# Changing a nanobody against BbKI

The target is the Kunitz-type serine protease inhibitor BbKI from Bauhinia bauhinioides.

Target sequence: SVVVDTNGQPVSNGADAYYLVPVSHGHAGLALAKIGNEAEPRAVVLDPHHRPGLPVRFESPLRINIIKESYFLNIKFGPSSSDSGVWDVIQQDPIGLAVKVTDTKSLLGPFKVEKEGEGYKIVYYPERGQTGLDIGLVHRNDKYYLAVKDGEPCVFKIRKATDE

Starting nanobody, numbered sequentially rather than by an antibody scheme: QVQLVESGGGLVQPGGSLRLSCVASGFTYSSSTFSIMGWFRQAPGKEREGLSRILLSGGSSTSYSDSVKGRFTISRDNAKNTVYLQMNSLKPEDTAVYYCARFDYPRGSSGGELYWGQGTQVTVSS

Predicted structure:
């Protein structure tokens, strides 16, 4: 099925940026946080003080202008011209399999966006052909980290970021 | 040396059952490593398809592809370092080489390490 934004319009393949607005967590927005003594904030979190948060782009190598639930995707922060801010899944104590940004993009990407309730969940695929693992929230040290939390997905509405 | 060894394959009639086992050896146990094991199959001329997986860390969550849901059951016995696939109501289209796979995420890895077994043949035929 075609992935749609909050206006019912197809989500674009790479062209537009989108806020992921959680259906529960008070409209908290995506942000980056440090874990431990990291030099830079690389862990993806939901932060209730950072609204509407950092917008993302969804990218597929298919030569189609829209995103479908069946597509493997890279998800990234930052402009379409940048290969920094690309999401990956990294084992990170004490969180577990945490979503963190990297500077490396794979051709297909390890994520899909799948309909869940009144919104969408993000699903991580450790191997193409394997059944996926839901991305949910791990609460540690007063932060909500995006991480594999299978069976307990975080559900987002996808809102087109206005302009520019 | 790390190794996954499948067993329990063979010839079976339609409607029958088989239980596959996958014994893992040589893997270093670490509380910092997040591990997933799963079963795949590959029939001649087709791509390898994922059937089921089980988390070895956390709450033992399981998942199944639509092609096997309700007929196959994955389980584990951590004391024996073994994962099982119970296959019921077998059909001719289940004929394939069945592979065990293990995906380990050591601390700080930007990607997991994937290990495959050698495979075991399952043939469903009259």
């Amino acid at each position: 099925s075609v992935v749609v934004d909050t206006n019912g319009q197809p989500v674009s393949n790479g062209a537009d940026a989108y806020y992921l607005v959680p259906v529960s967590h008070g409209h908290a927005g995506l942000a980056l946080a440090k874990i431990g003594n990291e030099a830079e904030p690389r862990a993806v979190v939901l932060d209730p003080h950072h609204r509407p948060g950092l917008p993302v782009r969804f990218e597929s190598p298919l030569r189609i202008n829209i995103i479908k639930e069946s597509y493997f995707l890279n998800i990234k922060f930052g402009p379409s011209s940048s290969d920094s801010g690309v999401w990956d899944v990294i084992q990170q104590d004490p969180i577990g399999l945490a979503v963190k940004v990297t500077d490396t993009k794979s051709l297909l990407g390890p994520f899909k966006v799948e309909k869940e309730g009144e919104g969408y969940k993000i699903v991580y695929y450790p191997e193409r052909g394997q059944t996926g693992l839901d991305i949910g929230l791990v609460h540690r040290n007063d932060k909500y980290y995006l991480a594999v939390k299978d069976g307990e997905p975080c559900v987002f509405k996808i809102r087109k970021a206005t302009d520019e | 040396q790390v190794q996954l060894v499948e067993s329990g394959g063979g010839l079976v009639q339609p409607g029958g059952s088989l239980r596959l086992s996958c014994v893992a050896s040589g893997f270093t146990y670490s509380s910092s490593t997040f591990s997933i094991m799963g079963w795949f199959r590959q029939a001649p001329g087709k791509e390898r398809e994922g059937l089921s997986r089980i988390l070895l860390s956390g709450g033992s969550s399981t998942s199944y592809s639509d092609s096997v849901k309700g007929r196959f059951t994955i389980s584990r016995d951590n004391a024996k370092n073994t994962v099982y696939l119970q296959m019921n109501s077998l059909k001719p289209e289940d004929t394939a080489v069945y592979y065990c796979a293990r995906f380990d995420y050591p601390r700080g890895s930007s990607g997991g390490e994937l290990y495959w077994g050698q495979g075991t043949q399952v043939t469903v035929s009259s």

All structures and outcomes here are computed predictions, not experimental measurements.

## Trial 1: S61G/F103R/L114T

Q: In the starting binder, CDR2's S61 hydrogen-bonds to target D150. In CDR3, F103 rests against target P126 and E127, and L114 grazes E127. Would you expect S61G/F103R/L114T to destabilise the complex?

A: No, it is predicted to be greatly stabilised, and this design becomes the baseline. Binder R103 hydrogen-bonds to the target's P126 backbone, T114 hydrogen-bonds to target E127, and W116 settles against E127 too. G61 hardly reaches D150. Polar partners may suit this target loop better than hydrophobic ones, though the trial cannot apportion credit.

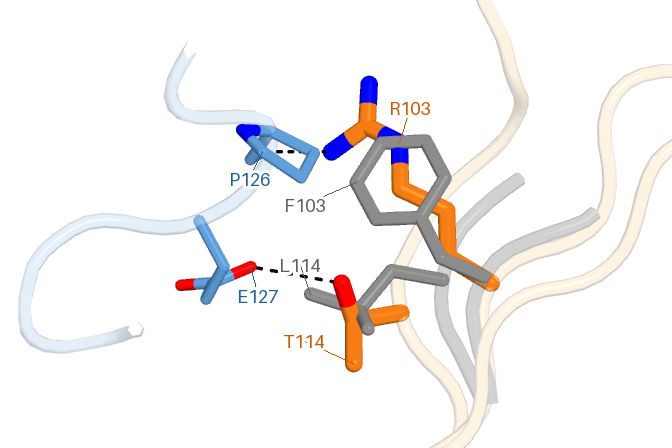
F103R and L114T beside target P126 and E127, with old side chains gray, new ones orange and target residues blue. Each close-up shows one of several predicted models, with close polar atoms joined by dashes; only those that persist from model to model count as bonds in the text.

## Trial 2: P106S/R107I

Q: In CDR3, P106 brushes target Q91, while R107 brushes target Q91 and D93. What's the likely effect of P106S/R107I?

A: Likely a loss in binding, so the baseline stays. Both new residues remain peripheral. Binder T33 takes over S32's hydrogen bonds to Q91 and D93, and binder S109 loses its backbone bond to Q91. Removing a rigid proline, or a positive charge near D93, may unsettle the loop.

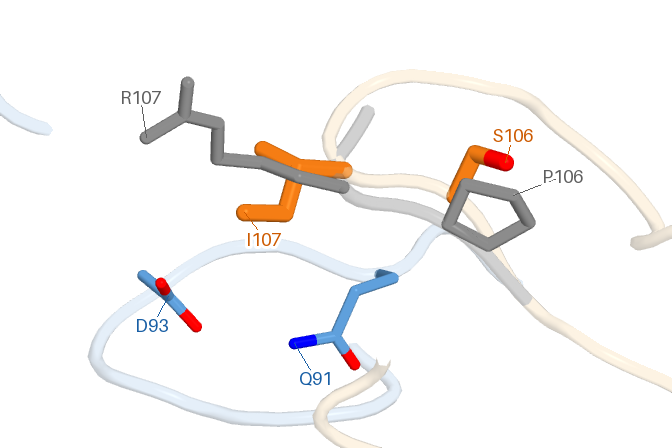
P106S and R107I near target Q91 and D93.

## Trial 3: S32N/G38T/T62Y

Q: In CDR1, S32 hydrogen-bonds to target Q91 and D93, and G38 skims target Q130. CDR2's T62 just reaches target D150. Is S32N/G38T/T62Y likely to strengthen binding?

A: No, predicted binding is far weaker, and the changes are dropped. The binder cannot be placed reliably, so contacts cannot identify the cause.

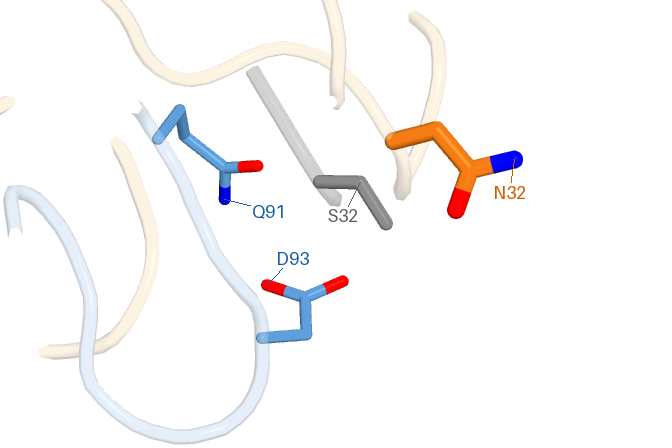
S32N with target Q91 and D93.

## Trial 4: S109E

Q: CDR3's S109 pairs backbone to backbone with Q91, on a target strand. Is the interaction likely to be reinforced by S109E?

A: Yes, the prediction improves slightly, and E109 joins the baseline. The backbone bond persists, while binder S32 loses its hydrogen bond to target D93. These contacts do not explain the gain.

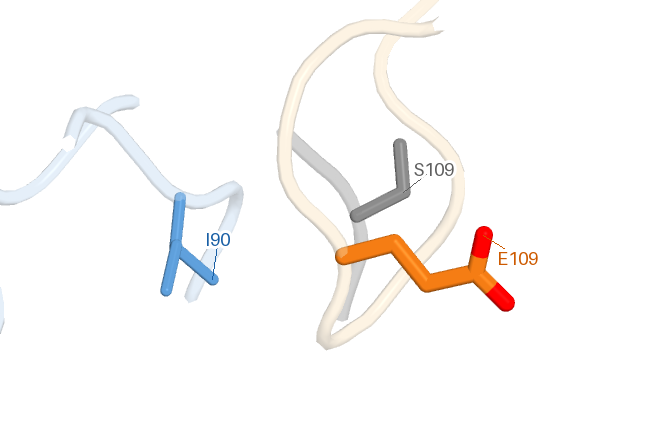
S109E beside target I90.

## Trial 5: G58D/G61I/Y105F

Q: Say we engineer G58D/G61I/Y105F into the binder. Neither CDR2 glycine has a lasting target contact, but CDR3's Y105 lies against target Q91, L97 and Y124, hydrogen-bonding to the last. Gain, loss, or no real change?

A: A large predicted loss, with no dependable binding arrangement, so the baseline holds. Phenylalanine lacks tyrosine's hydrogen-bonding hydroxyl, and replacing glycines can strain a loop, but no change is isolated here.

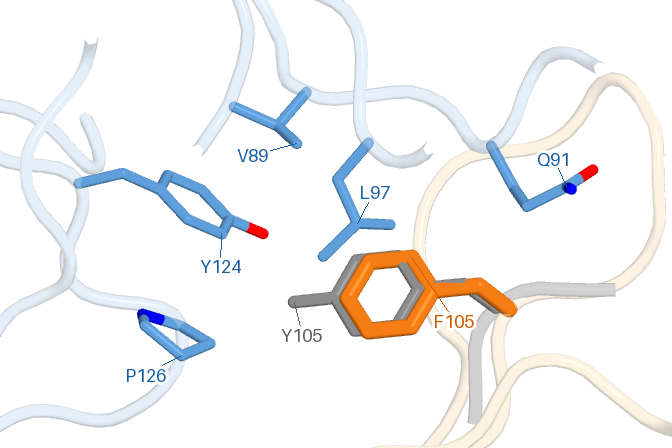
Y105F with target Q91, L97 and Y124.

## Trial 6: G58D/E109S

Q: Binder G58 makes no consistent contact, and E109 holds target Q91 through its backbone. Would you expect G58D/E109S to destabilise the complex?

A: No, predicted stability stays about the same, and the baseline is kept. D58 finds no steady partner, and S109 preserves the backbone bond, which plausibly depends little on the side chain.

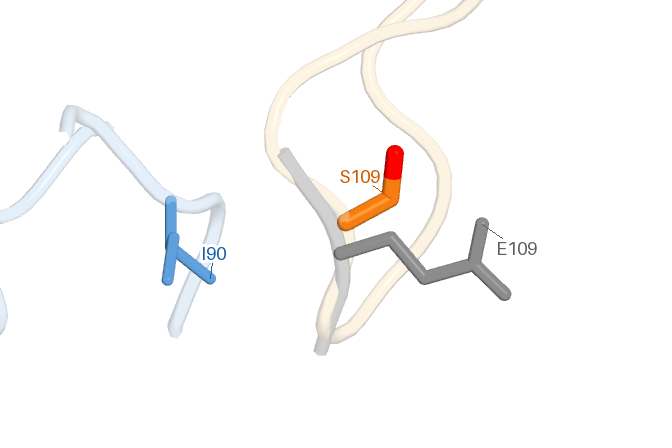
E109S beside target I90.

## Trial 7: G61Y/Y105F/E109T

Q: Binder G61 has no regular partner, Y105 contacts target Q91, L97 and Y124, and E109 bonds to Q91's backbone. What's the likely effect of G61Y/Y105F/E109T?

A: No real change is predicted, and the baseline stands. Y61 lies against target L133, V148, K149 and D150 and hydrogen-bonds to the backbone of target D134. T109 keeps the backbone bond. However, F105 loses Y124, and binder R53 loses its salt bridge to D150, so gains and losses may cancel.

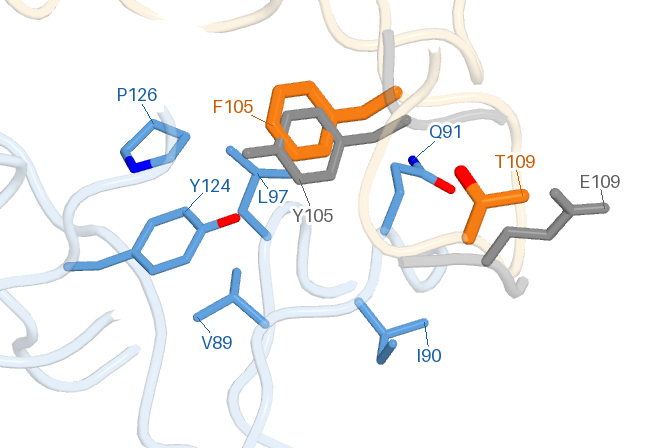
Y105F and E109T with target I90, Q91, L97 and Y124.

## Trial 8: E109T/S110R

Q: In CDR3, E109 bonds to the backbone of target Q91, and S110 only skims target D88, V89 and I90. Is the interaction likely to be reinforced by E109T/S110R?

A: Yes, predicted binding improves, and both changes enter the baseline. T109 retains the backbone bond, while R110 forms a salt bridge with D88. Binder S32 regains its hydrogen bond to target D93, and binder S52 adds one to target Q130. Pairing a long, positive side chain with the strand's aspartate may help, as may threonine's preference for extended backbones.

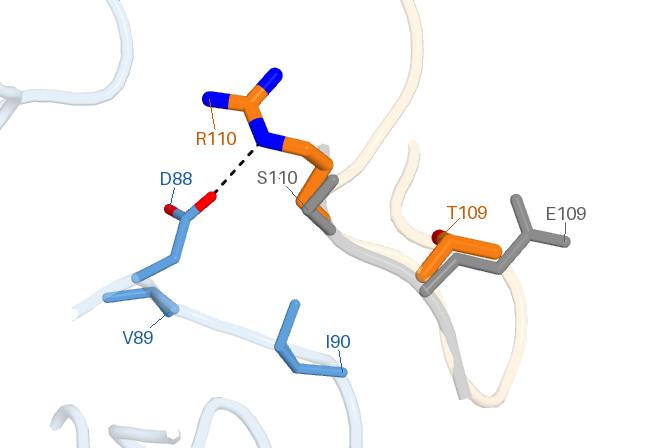
S110R and E109T along target D88, V89 and I90.

## Trial 9: I36K/R110F

Q: Say we engineer I36K/R110F into the binder. CDR1's I36 lightly touches target P126 and L133, and R110 pairs with target D88. Gain, loss, or no real change?

A: A large computed loss, so neither is kept. The binder's placement becomes uncertain. Phenylalanine cannot form the salt bridge, and lysine brings a charge near hydrophobic residues; either could contribute.

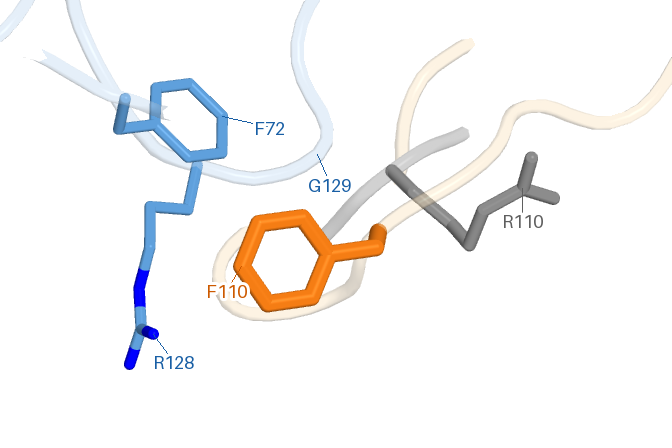
R110F with target F72, R128 and G129, the old binder overlaid on the new pose.

## Trial 10: F34M

Q: CDR1's F34 leans on target L97. Is F34M likely to strengthen binding?

A: No, it is expected to weaken it greatly, so F34 stays. M34 touches target Q91, G96 and L97, but binder S32, L55 and R103 lose contacts with target D93, L133 and P126, respectively. A rigid aromatic ring may seat the binder better than flexible methionine, despite touching fewer residues.

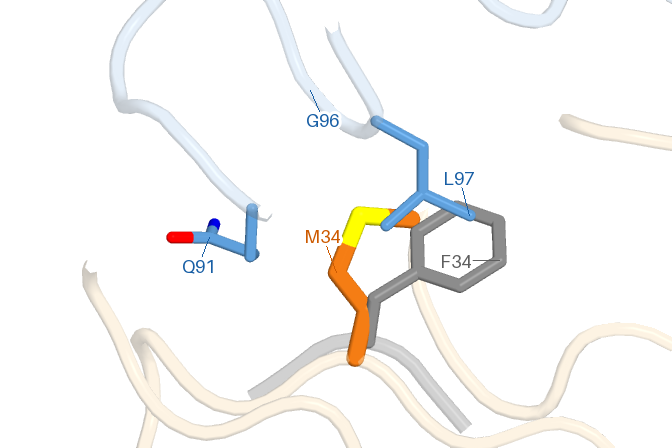
F34M beside target Q91, G96 and L97.

## Trial 11: Y105F/R110W

Q: Binder Y105 sits against target Q91, L97 and Y124, and R110 forms a salt bridge with target D88. Would you expect Y105F/R110W to destabilise the complex?

A: Yes, the modelled complex is much less stable, and the baseline remains. F105 touches target L97, Y124 and P126 but lacks the hydrogen bond to Y124. W110 spreads over target D88, V89, I90, K100 and T102. A bulky ring may be a poor match for this partly charged surface, though the two changes are not separated.

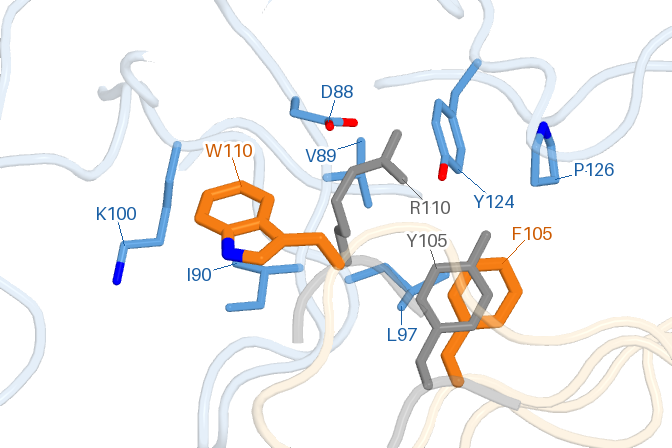
R110W and Y105F with target D88, I90, L97, K100 and Y124.

## Trial 12: F34Y/G59T/Y105F

Q: Binder F34 and Y105 both touch target L97, and Y105 also meets target Q91 and Y124. CDR2's G59 has no steady partner. What's the likely effect of F34Y/G59T/Y105F?

A: Predicted binding is about level, so the changes are not adopted. Y34 contacts target Q91, G96 and L97, F105 keeps its neighbours without the hydrogen bond, and T59 stays unengaged. At binder positions 34 and 105, the ring seems to matter more than the hydroxyl.

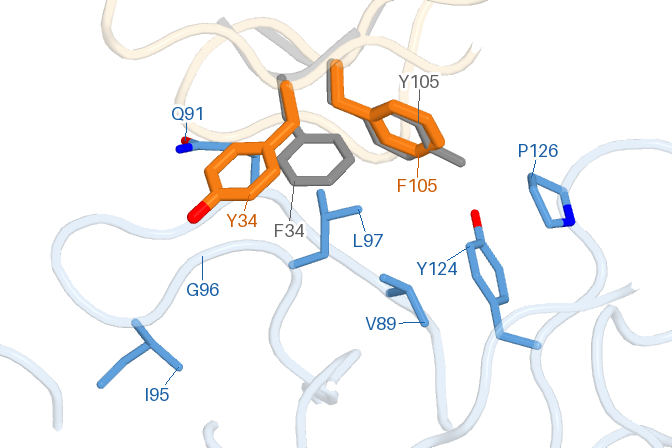
F34Y and Y105F among target Q91, G96, L97 and Y124.

## Trial 13: F34Y/R110W

Q: Binder F34 rests on target L97, and R110 pairs with target D88. Is F34Y/R110W likely to strengthen binding?

A: No, computed binding falls sharply, and the pair is discarded. Y34 keeps L97, while W110 again covers the patch around D88 without a salt bridge. Binder R53 loses its bond to target G132. Tryptophan is the likelier culprit, since both designs carrying it fare badly and Y34 is tolerated in trial 12.

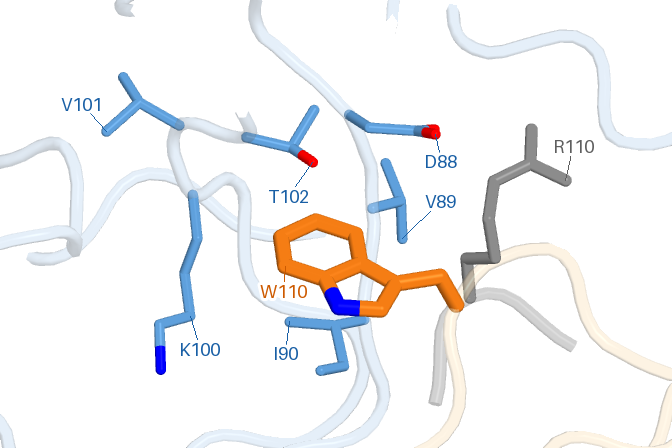
R110W with target D88, V89, I90, K100 and T102.

## Trial 14: R53H/R103F/R107Y

Q: CDR2's R53 lies along target Q130 and L133, hydrogen-bonds to G132's backbone and forms a salt bridge with D150. Binder R103 bonds to target P126, and binder R107 pairs with target D93. Is the interaction likely to be reinforced by R53H/R103F/R107Y?

A: No, it is predicted to be severely undermined, and the baseline is unchanged. No trustworthy pose emerges. Removing these arginines probably costs both hydrogen bonds and attraction to the target's acidic loops.

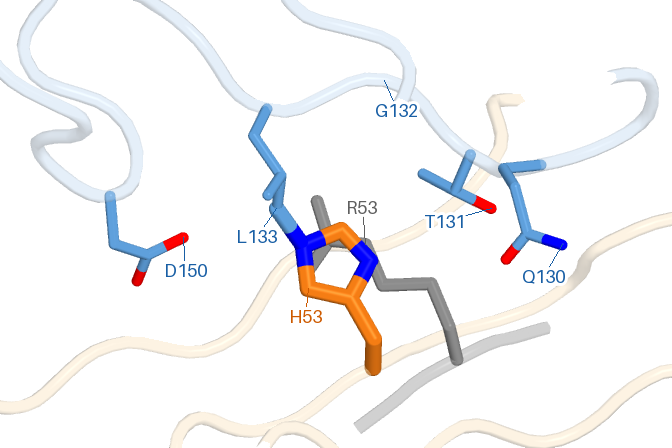
R53H with target Q130, G132, L133 and D150.

## Trial 15: R53Y

Q: Say we engineer only R53Y into the binder, replacing the arginine that engages target Q130, G132, L133 and D150. Gain, loss, or no real change?

A: A large predicted loss, so R53 is retained. The binder has no well-defined position. Tyrosine offers bulk and a hydroxyl, but presumably cannot replace a side chain that serves both G132's backbone and D150's negative charge.

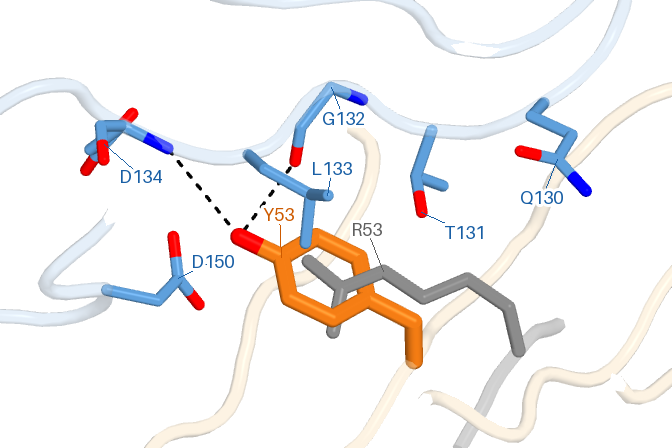
R53Y with target Q130, G132, L133 and D150.

## Trial 16: R103F

Q: Binder R103 rests against target P126 and hydrogen-bonds to its backbone. Would you expect R103F, which restores the starting residue, to destabilise the complex?

A: Yes, strong destabilisation is predicted, and R103 stays. The pose is too uncertain for its contacts to be read. This single change shows that the baseline depends on the arginine, perhaps for its hydrogen bond and its positive charge near target E127.

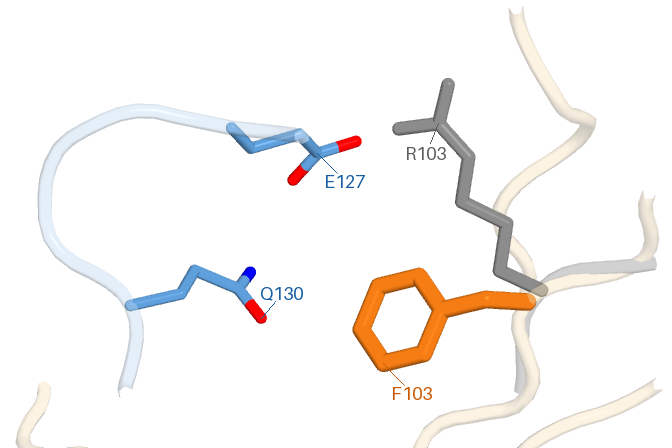
R103F with target E127 and Q130, the old binder overlaid on the new pose.

## Trial 17: L56G/Y105F/R110S

Q: CDR2's L56 has no lasting contact, binder Y105 meets target Q91, L97 and Y124, and binder R110 pairs with target D88. What's the likely effect of L56G/Y105F/R110S?

A: No real change is expected, and the baseline stands. G56 remains unengaged, F105 keeps its packing without the hydrogen bond, and S110 only grazes the target. The D88 salt bridge appears dispensable in this combination, so its loss alone may not explain the setbacks with aromatic residues at 110.

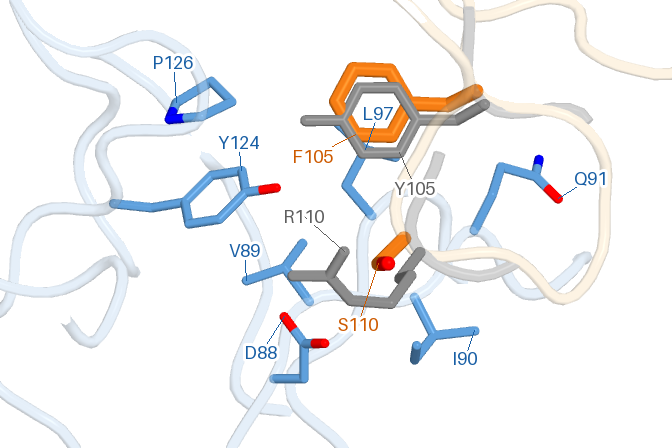
Y105F and R110S with target D88, Q91, L97 and Y124.

## What BbKI wants from a binder

The best design comes from trial 8. It carries S61G/F103R/S109T/S110R/L114T and is predicted to bind far better than the starting nanobody.

Final sequence: QVQLVESGGGLVQPGGSLRLSCVASGFTYSSSTFSIMGWFRQAPGKEREGLSRILLSGGSGTSYSDSVKGRFTISRDNAKNTVYLQMNSLKPEDTAVYYCARRDYPRGTRGGETYWGQGTQVTVSS

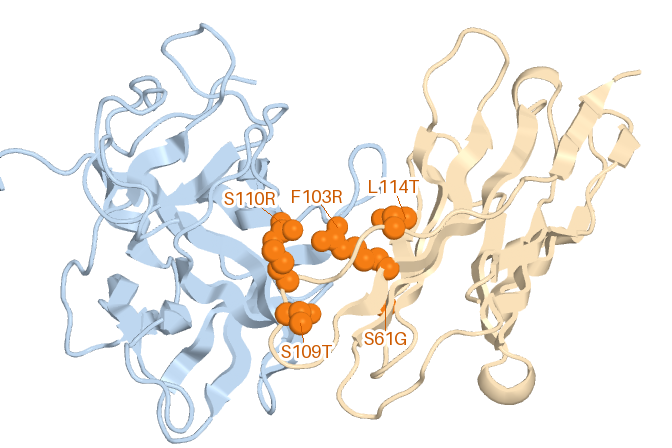
The whole final complex, with the target pale blue, the binder pale orange and side chains that differ from the start as orange spheres.

The predictions most clearly favor arginines at binder positions 53 and 103, which grip the target stretch from P126 to L133, with R53 also reaching target D150. They favor an aromatic ring at binder position 34 against target L97, and accept phenylalanine or tyrosine both there and at 105 in some combinations.

Binder positions 108 and 109 hold target Q91 through their backbones, and 109 accepts several polar side chains. Binder T114 facing target E127, R107 facing D93 and R110 facing D88 belong to the favored design, although none is tested alone.

The predictions argue against methionine at binder position 34, aromatic replacements at 53, 103 and probably 110, and replacing P106 and R107 together. They favor matching the target's local chemistry over simply touching more of its surface.